Target, a DUF1798 family protein from Bacillaceae: MSKTEALALTEQMLKLLDEINDLYEEVRATKKECDFTNEVEPFAKKADELTDSWQQRIEAVIQNEQGHFTGERHVGQVVENIRQLSVQAFYWSTSYSRFKGYLQSTQFLLKTMERQLKESE

Starting antibody Fv, with heavy (H:) and light (L:) chains each numbered sequentially: VH: QVQLQESGGDLVKPGGSLRLSCAASGFTLSNYWMNWVRQAPGKGLEWLSSIDDDDDDTNYADSVKGRFTISRDNAKNSLYLQMNSLRAEDTAVYYCARINLGDRGSYGLQYWGQGTLVTVSS VL: QSALTQPPSASGSPGQSVTISCTGTSSYVLYRFPVSWYQQHPGKAPKLMIYENSNRPSGVPDRFSGSKSGNTASLTVSGLQAEDEADYFCSSINVDPNEVFGGGTKLTVL

Here is the predicted structure of the unmutated complex.
């Protein structure tokens, strides 16, 4: 039950990360100047809501697993990475290599957690 | 070992120009995000500019945009800061700095040079 | 006006703990971006003490610890020693991907 909710949210986090990547690739390629109030802020707030829900559920699962969950020490890193990527994706001047590094690291952590949630079901 | 050594600091008059150099050793400079940071006497640190390891994208603080230019020469493994239209408030110790090597996209300036003093005075 | 605010000074006695705060002036700096902390002794280049909120580079003693909650980051120095007397700067990213430093905190060991 708690793991089922955490798994669903983890899969939504992976989809959000794909959306963030697609956004950045478009913004980078076109050098589009995005409006903070009408584009950046609404997207960032939506991403924050999902990420906060995910964090709550994944931390509850980790508490019940008594430290057997791989990646437990990286939950805060995933949260912070999404918070920065969801804003930086709108700025073409964001470093490509830095953006992709955080994105790939976050994707790896989320996929690892998804695998573990599936195995324990 | 990773080392950075700044040079080219001097006394110049307002409106003048100066080029700072930063020689890198122990790593290939073009593979890393590089930065210039300055510190006015008795004041805090001010980030000025960066050049990334990918498409050589550059960023500048508002206080220097249009007057300062960051660049590098891969053959000399060196970073540069061309400073034009110098003002008295540009008087500072100038540092070059490299990011911490870790996961791609890490923040934090782990390696610093010793600094070079620029004085802008009549 | 810096996007990061630090107290100008802090103090503690040897062996005690001191915490230095760093607060973003908007919710689009520290809330979203990692903090780094630098120690600077007079006449020396800054030394990275903490990166990515809480990680210590090799050679930094574990009595230096960092944390971040919401829009506020903290550097805690435990087991305070005389050599810890220095200036401490926090650093992060602004929304327009420009790096920023706090104004610095002078730590005095009493």

The complexes are computer models, so all structures and binding outcomes here are predicted rather than measured.

## Round 1: H:Y107K

H:Y107K, in CDR-H3, is predicted to weaken binding greatly. H:Tyr107 hydrogen-bonds to target Gln84 and lies against target Arg98 and Tyr102, whereas the lysine variant cannot be placed with confidence. Lysine probably fails to replace the ring's broad packing surface, and it would bring a positive charge close to an arginine. The starting sequence remains the working design.

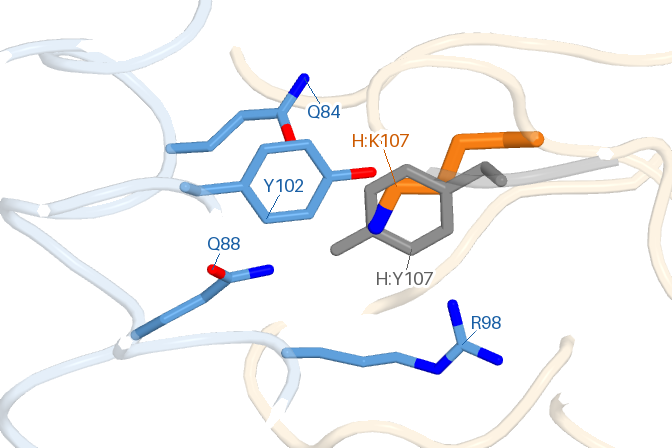
H:Y107K with target Gln84, Gln88, Arg98 and Tyr102, showing the old side chain in gray, the new one in orange and target residues in blue. Each close-up shows one of several predicted models, with close polar atoms joined by dashes; some don't hold up in repeat predictions, and the text doesn't count them.

## Round 2: L:N53K

L:N53K, in CDR-L2, leaves predicted affinity about the same. The asparagine's hydrogen bond to target Glu80 becomes a salt bridge. Framework residue L:Lys68 already pairs with that glutamate, so another positive charge may add little. The change is not kept.

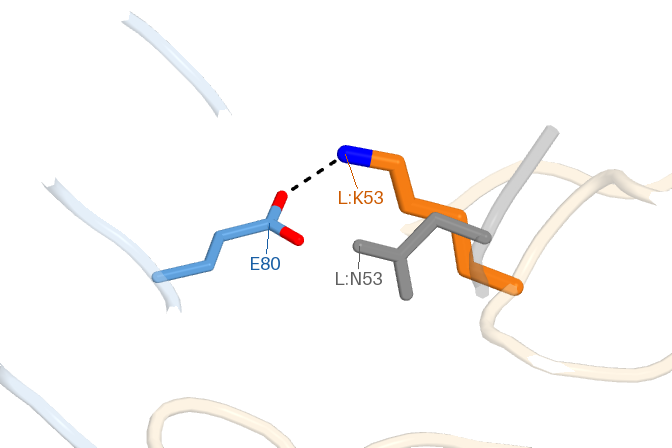
L:N53K beside target Glu80.

## Round 3: L:Y31S/P34S

The CDR-L1 pair L:Y31S/P34S is computed to be highly unfavorable. L:Tyr31 rests against target Arg83, while L:Pro34 only grazes target Gln84 and Tyr102. The model gives no reliable placement for the serines. Losing the aromatic surface could matter, as could losing the proline's restraint on the loop, but the two effects cannot be separated. Both changes are dropped.

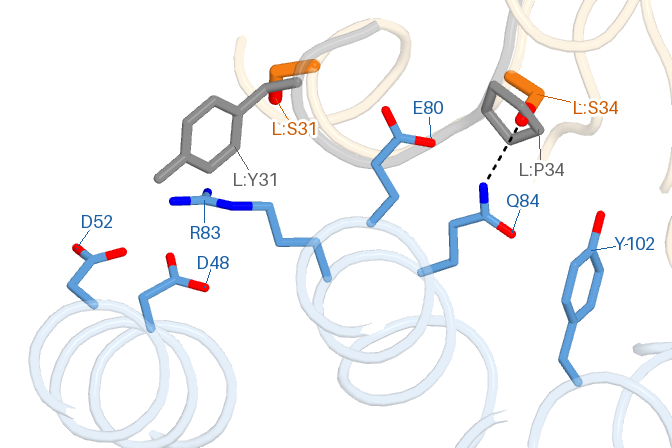
L:Y31S/P34S with nearby target residues, including Glu80, Arg83, Gln84 and Tyr102.

## Round 4: H:D57S

H:D57S, in CDR-H2, is expected to enhance affinity. The aspartate forms a salt bridge with target Arg28, whereas serine only brushes target Arg28, Lys31 and Trp92. Nearby, H:Asp52 gains a hydrogen bond to the backbone of target Tyr96.

Why would giving up a salt bridge help? H:Asp57 ends a run of six aspartates, and H:Asp55 also pairs with target Arg28. Removing a redundant charge may ease repulsion within the loop and let it settle better. This variant becomes the working design.

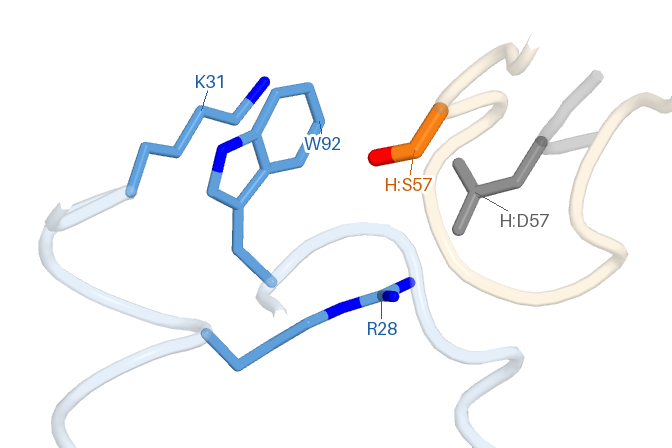
H:D57S near target Arg28, Lys31 and Trp92.

## Round 5: H:W33E/D54Y with L:N98G

Together, H:W33E/D54Y and L:N98G are predicted to stabilize the complex. In CDR-H1, H:Trp33 packs against target Ser95 and Arg98, and its glutamate replacement forms a salt bridge with that arginine. In CDR-H2, H:Tyr54 gives up the aspartate's salt bridge to target Arg28 but still lies against target Tyr96. Neither L:Asn98 nor L:Gly98, in CDR-L3, holds a lasting contact with the target.

The gain comes even though H:Asp52 loses its new backbone hydrogen bond and H:Tyr107 loses contact with target Gln84. Plausibly, negative charge is more useful beside target Arg98 than in the crowded CDR-H2, and a ring is a better neighbor for target Tyr96. No single change can be credited, and all three enter the working design.

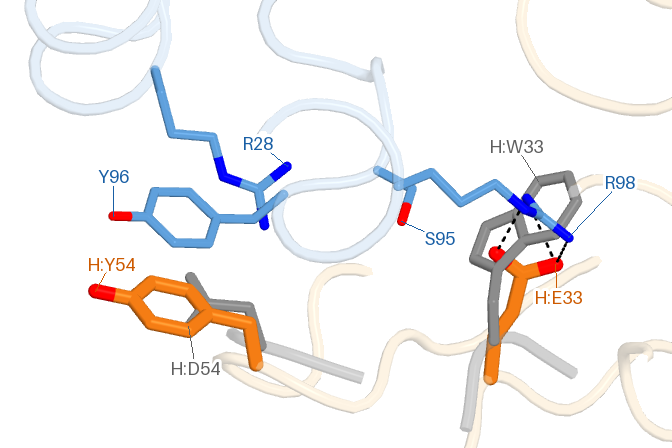
H:D54Y and H:W33E with target Arg28, Ser95, Tyr96 and Arg98.

## Round 6: H:N59L with L:E52W

Combining H:N59L with L:E52W is expected to reduce affinity sharply. In CDR-H2, leucine packs against target Trp92 and Ser93, which H:Asn59 hardly reaches. In CDR-L2, tryptophan trades the hydrogen bond between L:Glu52 and target Tyr102 for one to target Asn81, and presses against target Asn81, Gln84 and Tyr102. H:Ile99 and L:Pro34 also gain packing.

The added contacts do not explain the loss. One possibility is that bulky, hydrophobic side chains cover polar groups that are better left hydrated. Neither change is carried forward.

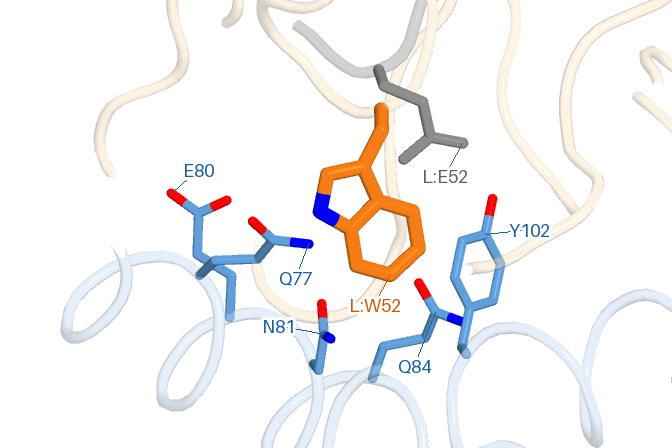
L:E52W among target Gln77, Glu80, Asn81, Gln84 and Tyr102.

## Round 7: H:Y54V/S57T with L:Y31L

Binding is predicted to weaken with H:Y54V/S57T and L:Y31L. H:Val54 still meets target Tyr96, though with a smaller side chain, and H:Thr57 sits more closely against target Arg28 and Trp92 than serine does. L:Leu31 loses the tyrosine's hydrogen bond and packing with target Arg83.

Elsewhere, H:Glu33 gains a hydrogen bond to target Ser95, and H:Ile99 and L:Pro34 pack more closely. These gains may be outweighed by the removal of one or both tyrosine rings. The working design stays as it is.

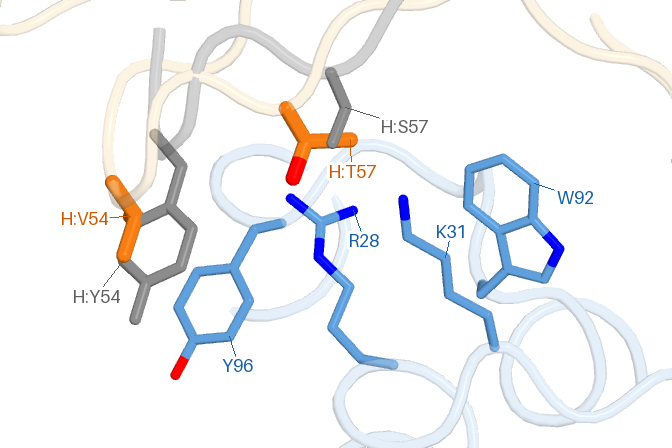
H:S57T and H:Y54V with target Arg28, Lys31, Trp92 and Tyr96.

## Round 8: H:Q110A with L:V95P

H:Q110A with L:V95P is computed to be roughly neutral. H:110, in CDR-H3, has no persistent target contact as either residue. In CDR-L3, proline rests against target Tyr91 just as valine does, suggesting that either compact, nonpolar side chain suits this target loop. H:Tyr107 regains its hydrogen bond to target Gln84, and L:Tyr28 and L:Phe33 add packing, without a net predicted benefit. The pair is not adopted.

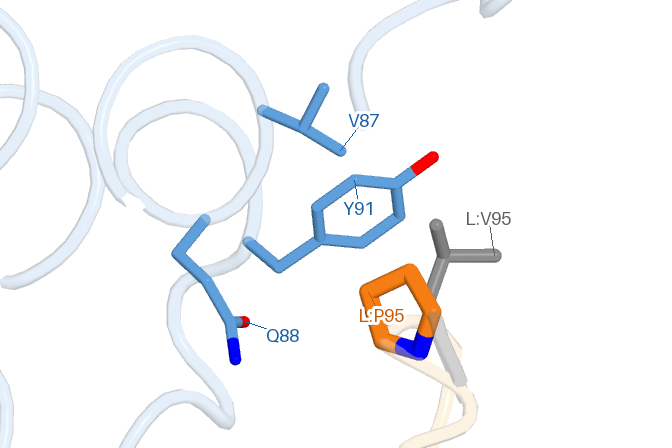
L:V95P beside target Val87, Gln88 and Tyr91.

## Round 9: H:Y54L/S106R with L:V95F

H:Y54L/S106R with L:V95F is predicted to destabilize the complex severely. H:Leu54 keeps contact with target Tyr96. In CDR-H3, H:Ser106 makes a backbone hydrogen bond with target Arg98; arginine instead lies against that residue and makes a backbone hydrogen bond with target Tyr102. L:Phe95 leaves target Tyr91 for target Phe36 and Val87.

H:Tyr107 also loses its packing on target Arg98. The larger side chains may disturb the fit of both CDR3 loops, and the new arginine puts like charges together. All three changes are discarded.

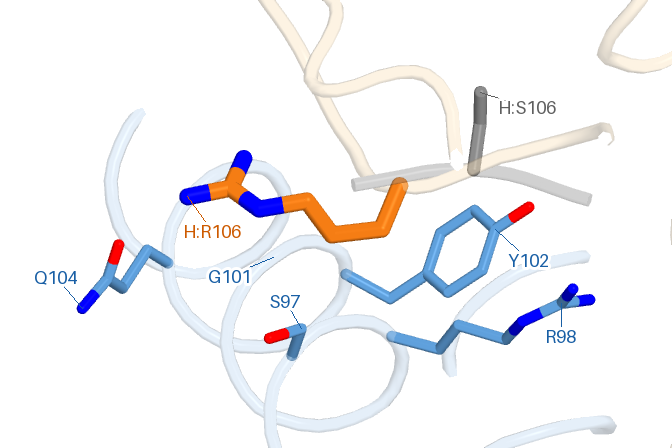
H:S106R with target Ser97, Arg98, Gly101, Tyr102 and Gln104.

## Round 10: H:D52E with L:I93D

Expected affinity is essentially unchanged by H:D52E with L:I93D. H:Asp52 pairs with target Arg28 in the working design. The longer glutamate keeps that salt bridge, packs against target Ser95 and hydrogen-bonds to the backbone of target Tyr96. In CDR-L3, L:Ile93 only skims target Gln88, while aspartate forms a salt bridge with target Arg98.

Other contacts appear around target Gln84 and Arg98, but H:Tyr107 loses a hydrogen bond to target Gln88. That loss, or the cost of stripping water from the new aspartate, may cancel the gains. Neither change is retained.

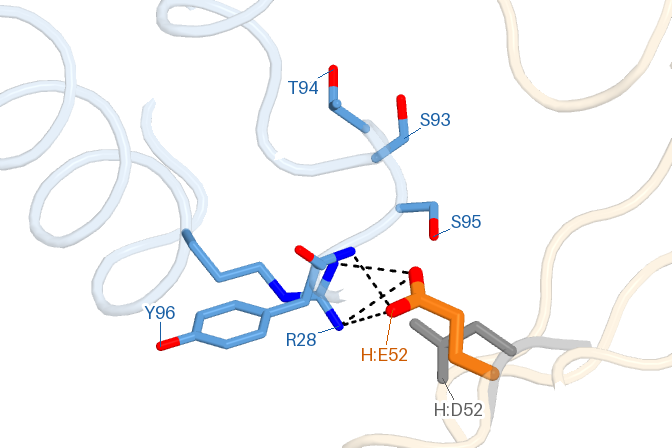
H:D52E with target Arg28 and the stretch from Ser93 to Tyr96.

## Round 11: H:Y54V/S106R

H:Y54V/S106R is computed to be unfavorable. Valine still touches target Tyr96, and H:Arg106 preserves the serine's backbone hydrogen bond with target Arg98, so the contacts alone give no clear cause. The result echoes rounds 7 and 9, consistent with a preference for a ring at H:54, a cost for positive charge at H:106, or both. The working design is unchanged.

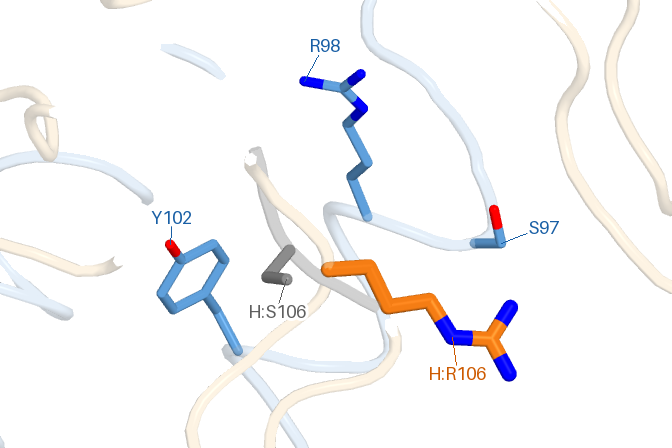
H:S106R near target Ser97, Arg98 and Tyr102.

## Round 12: H:D52E/I99E

H:D52E/I99E is predicted to strengthen binding. As in round 10, H:Glu52 keeps the salt bridge to target Arg28 and reaches target Ser95 and the backbone of Tyr96. In CDR-H3, H:Ile99 scarcely meets target Arg98, whereas glutamate packs along it and forms a salt bridge. H:Glu33 also gains a hydrogen bond to target Ser95.

The contrast with round 10 suggests that H:99 is a better place than L:93 for another acid facing target Arg98, although neither glutamate is tested alone. Both join the working design.

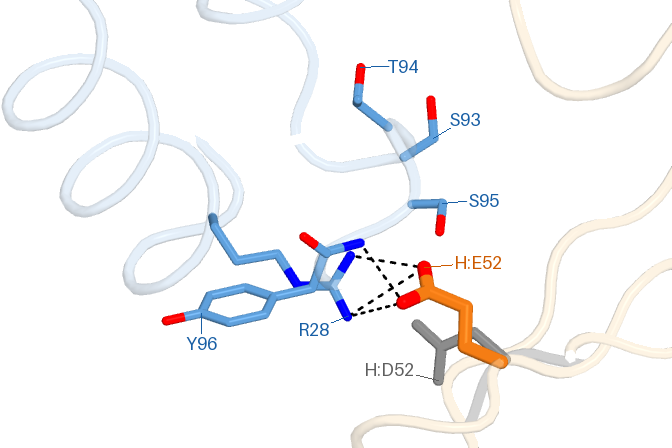
H:D52E alongside target Arg28, Ser93, Thr94, Ser95 and Tyr96.

## Round 13: H:G105N with L:P34D/P97Y

H:G105N with L:P34D/P97Y is expected to reduce affinity. H:Asn105, in CDR-H3, stays at the fringe of the target helix bearing Gly101 and Tyr102, much like the glycine. L:Tyr97, in CDR-L3, loses the proline's faint contact with target Ser93. L:Asp34 hydrogen-bonds to target Gln84 and Tyr102, but sits close to the like charge of target Glu80.

Although L:Arg32 gains a backbone hydrogen bond, L:Glu52 loses its bond to target Tyr102, and L:Phe33 and H:Glu99 lose packing. Charge repulsion and altered loop shapes are both plausible causes. These changes are left behind.

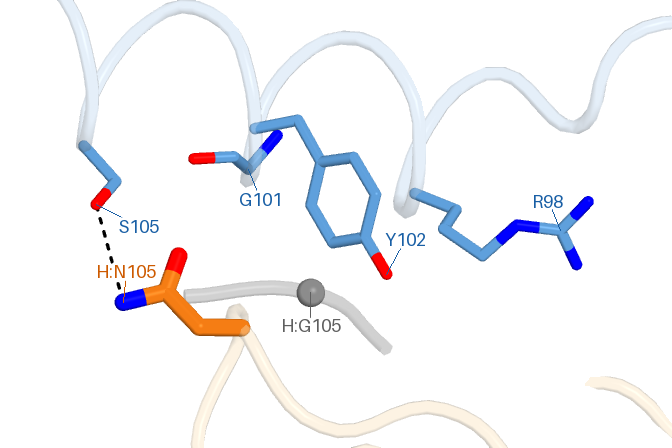
H:G105N with target Arg98, Gly101, Tyr102 and Ser105.

## Round 14: H:S57D/E99I/S106Q

H:S57D/E99I/S106Q, which includes two reversions, is predicted to destabilize the complex. H:Ser57 by now hydrogen-bonds to target Arg28, and aspartate restores the salt bridge there. H:Ile99 gives up the glutamate's salt bridge and packing with target Arg98, while H:Gln106 makes a backbone hydrogen bond with that arginine, which the serine now only grazes. H:Glu33 loses its bond to target Ser95.

The outcome fits the idea that an acid serves better at H:99 than at H:57, though the glutamine may contribute too. The working design stands.

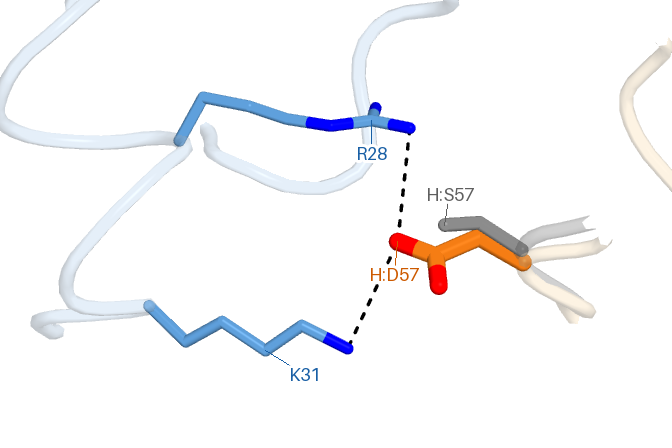
H:S57D beside target Arg28 and Lys31.

## Round 15: L:Y31R/V95P

L:Y31R/V95P makes little difference to predicted binding. L:Arg31 loses the tyrosine's hold on target Arg83, while L:Pro95 preserves the valine's packing on target Tyr91 and backbone hydrogen bond with target Ser93. L:Asp96 gains contact with target Tyr91, and L:Lys68 loses its salt bridge to target Glu80. L:Tyr31 thus appears replaceable in this setting, which cautions against blaming its loss alone for rounds 3 and 7. The pair is not taken up.

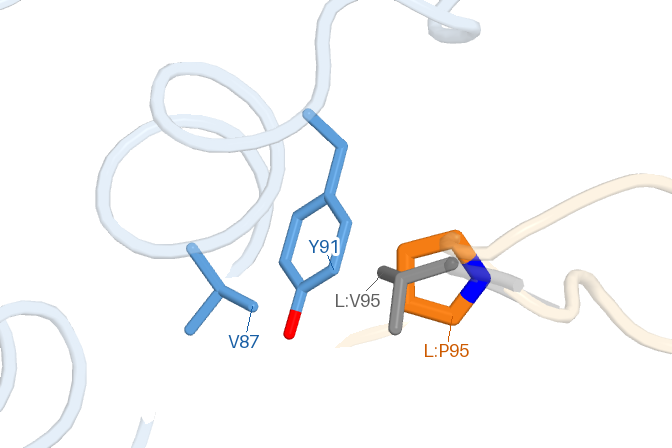
L:V95P next to target Val87 and Tyr91.

## The resulting design

The best design is the one from round 12, carrying H:W33E/D52E/D54Y/D57S/I99E and L:N98G. It is predicted to bind far more strongly than the starting antibody, and its interface is modeled with confidence.

Final sequence: VH: QVQLQESGGDLVKPGGSLRLSCAASGFTLSNYEMNWVRQAPGKGLEWLSSIEDYDDSTNYADSVKGRFTISRDNAKNSLYLQMNSLRAEDTAVYYCARENLGDRGSYGLQYWGQGTLVTVSS VL: QSALTQPPSASGSPGQSVTISCTGTSSYVLYRFPVSWYQQHPGKAPKLMIYENSNRPSGVPDRFSGSKSGNTASLTVSGLQAEDEADYFCSSINVDPGEVFGGGTKLTVL

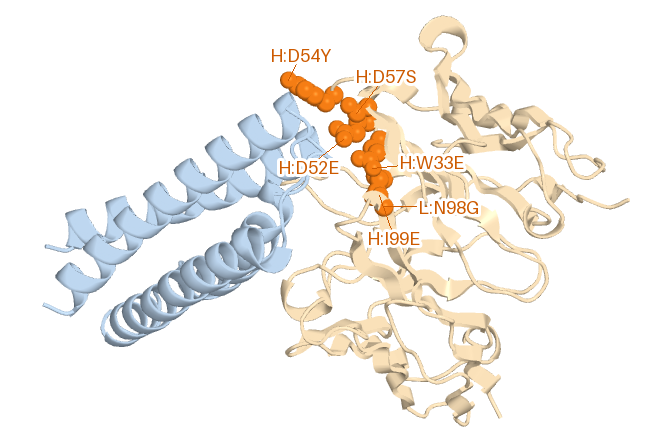
The whole final complex, with the target in pale blue, the binder in pale orange and side chains that differ from the start as orange spheres.

## What this target wants

The predictions favor carefully placed acids facing the target's arginines. Target Arg98 pairs with glutamates at H:33 and H:99, with H:Leu101 and H:Tyr107 packed against it. Target Arg28 pairs with H:Glu52 and H:Asp55, while neighboring H:57 does better as a small, neutral serine. Tyrosine is favored at H:107, where it also meets target Tyr102 and Gln88, and probably at H:54, against target Tyr96.

The light chain supplies contacts that persist from the start, though most are not tested individually. L:Arg32 pairs with target Asp48, L:Phe33 covers target Gln84 and Gln88, and L:Glu52 hydrogen-bonds to target Tyr102. Target Glu80 accepts asparagine or lysine at L:53, and target Tyr91 suits a compact valine or proline at L:95.

The clearest change to avoid is lysine at H:107. Judging from combined changes, the predictions also discourage longer side chains at H:106, especially arginine, bulky rings at L:52 or L:95, and replacing L:Pro34, particularly with an acid near target Glu80. Extra contacts alone do not reliably improve predicted binding; the favored designs spread their negative charge between the two target arginines instead of crowding it into CDR-H2.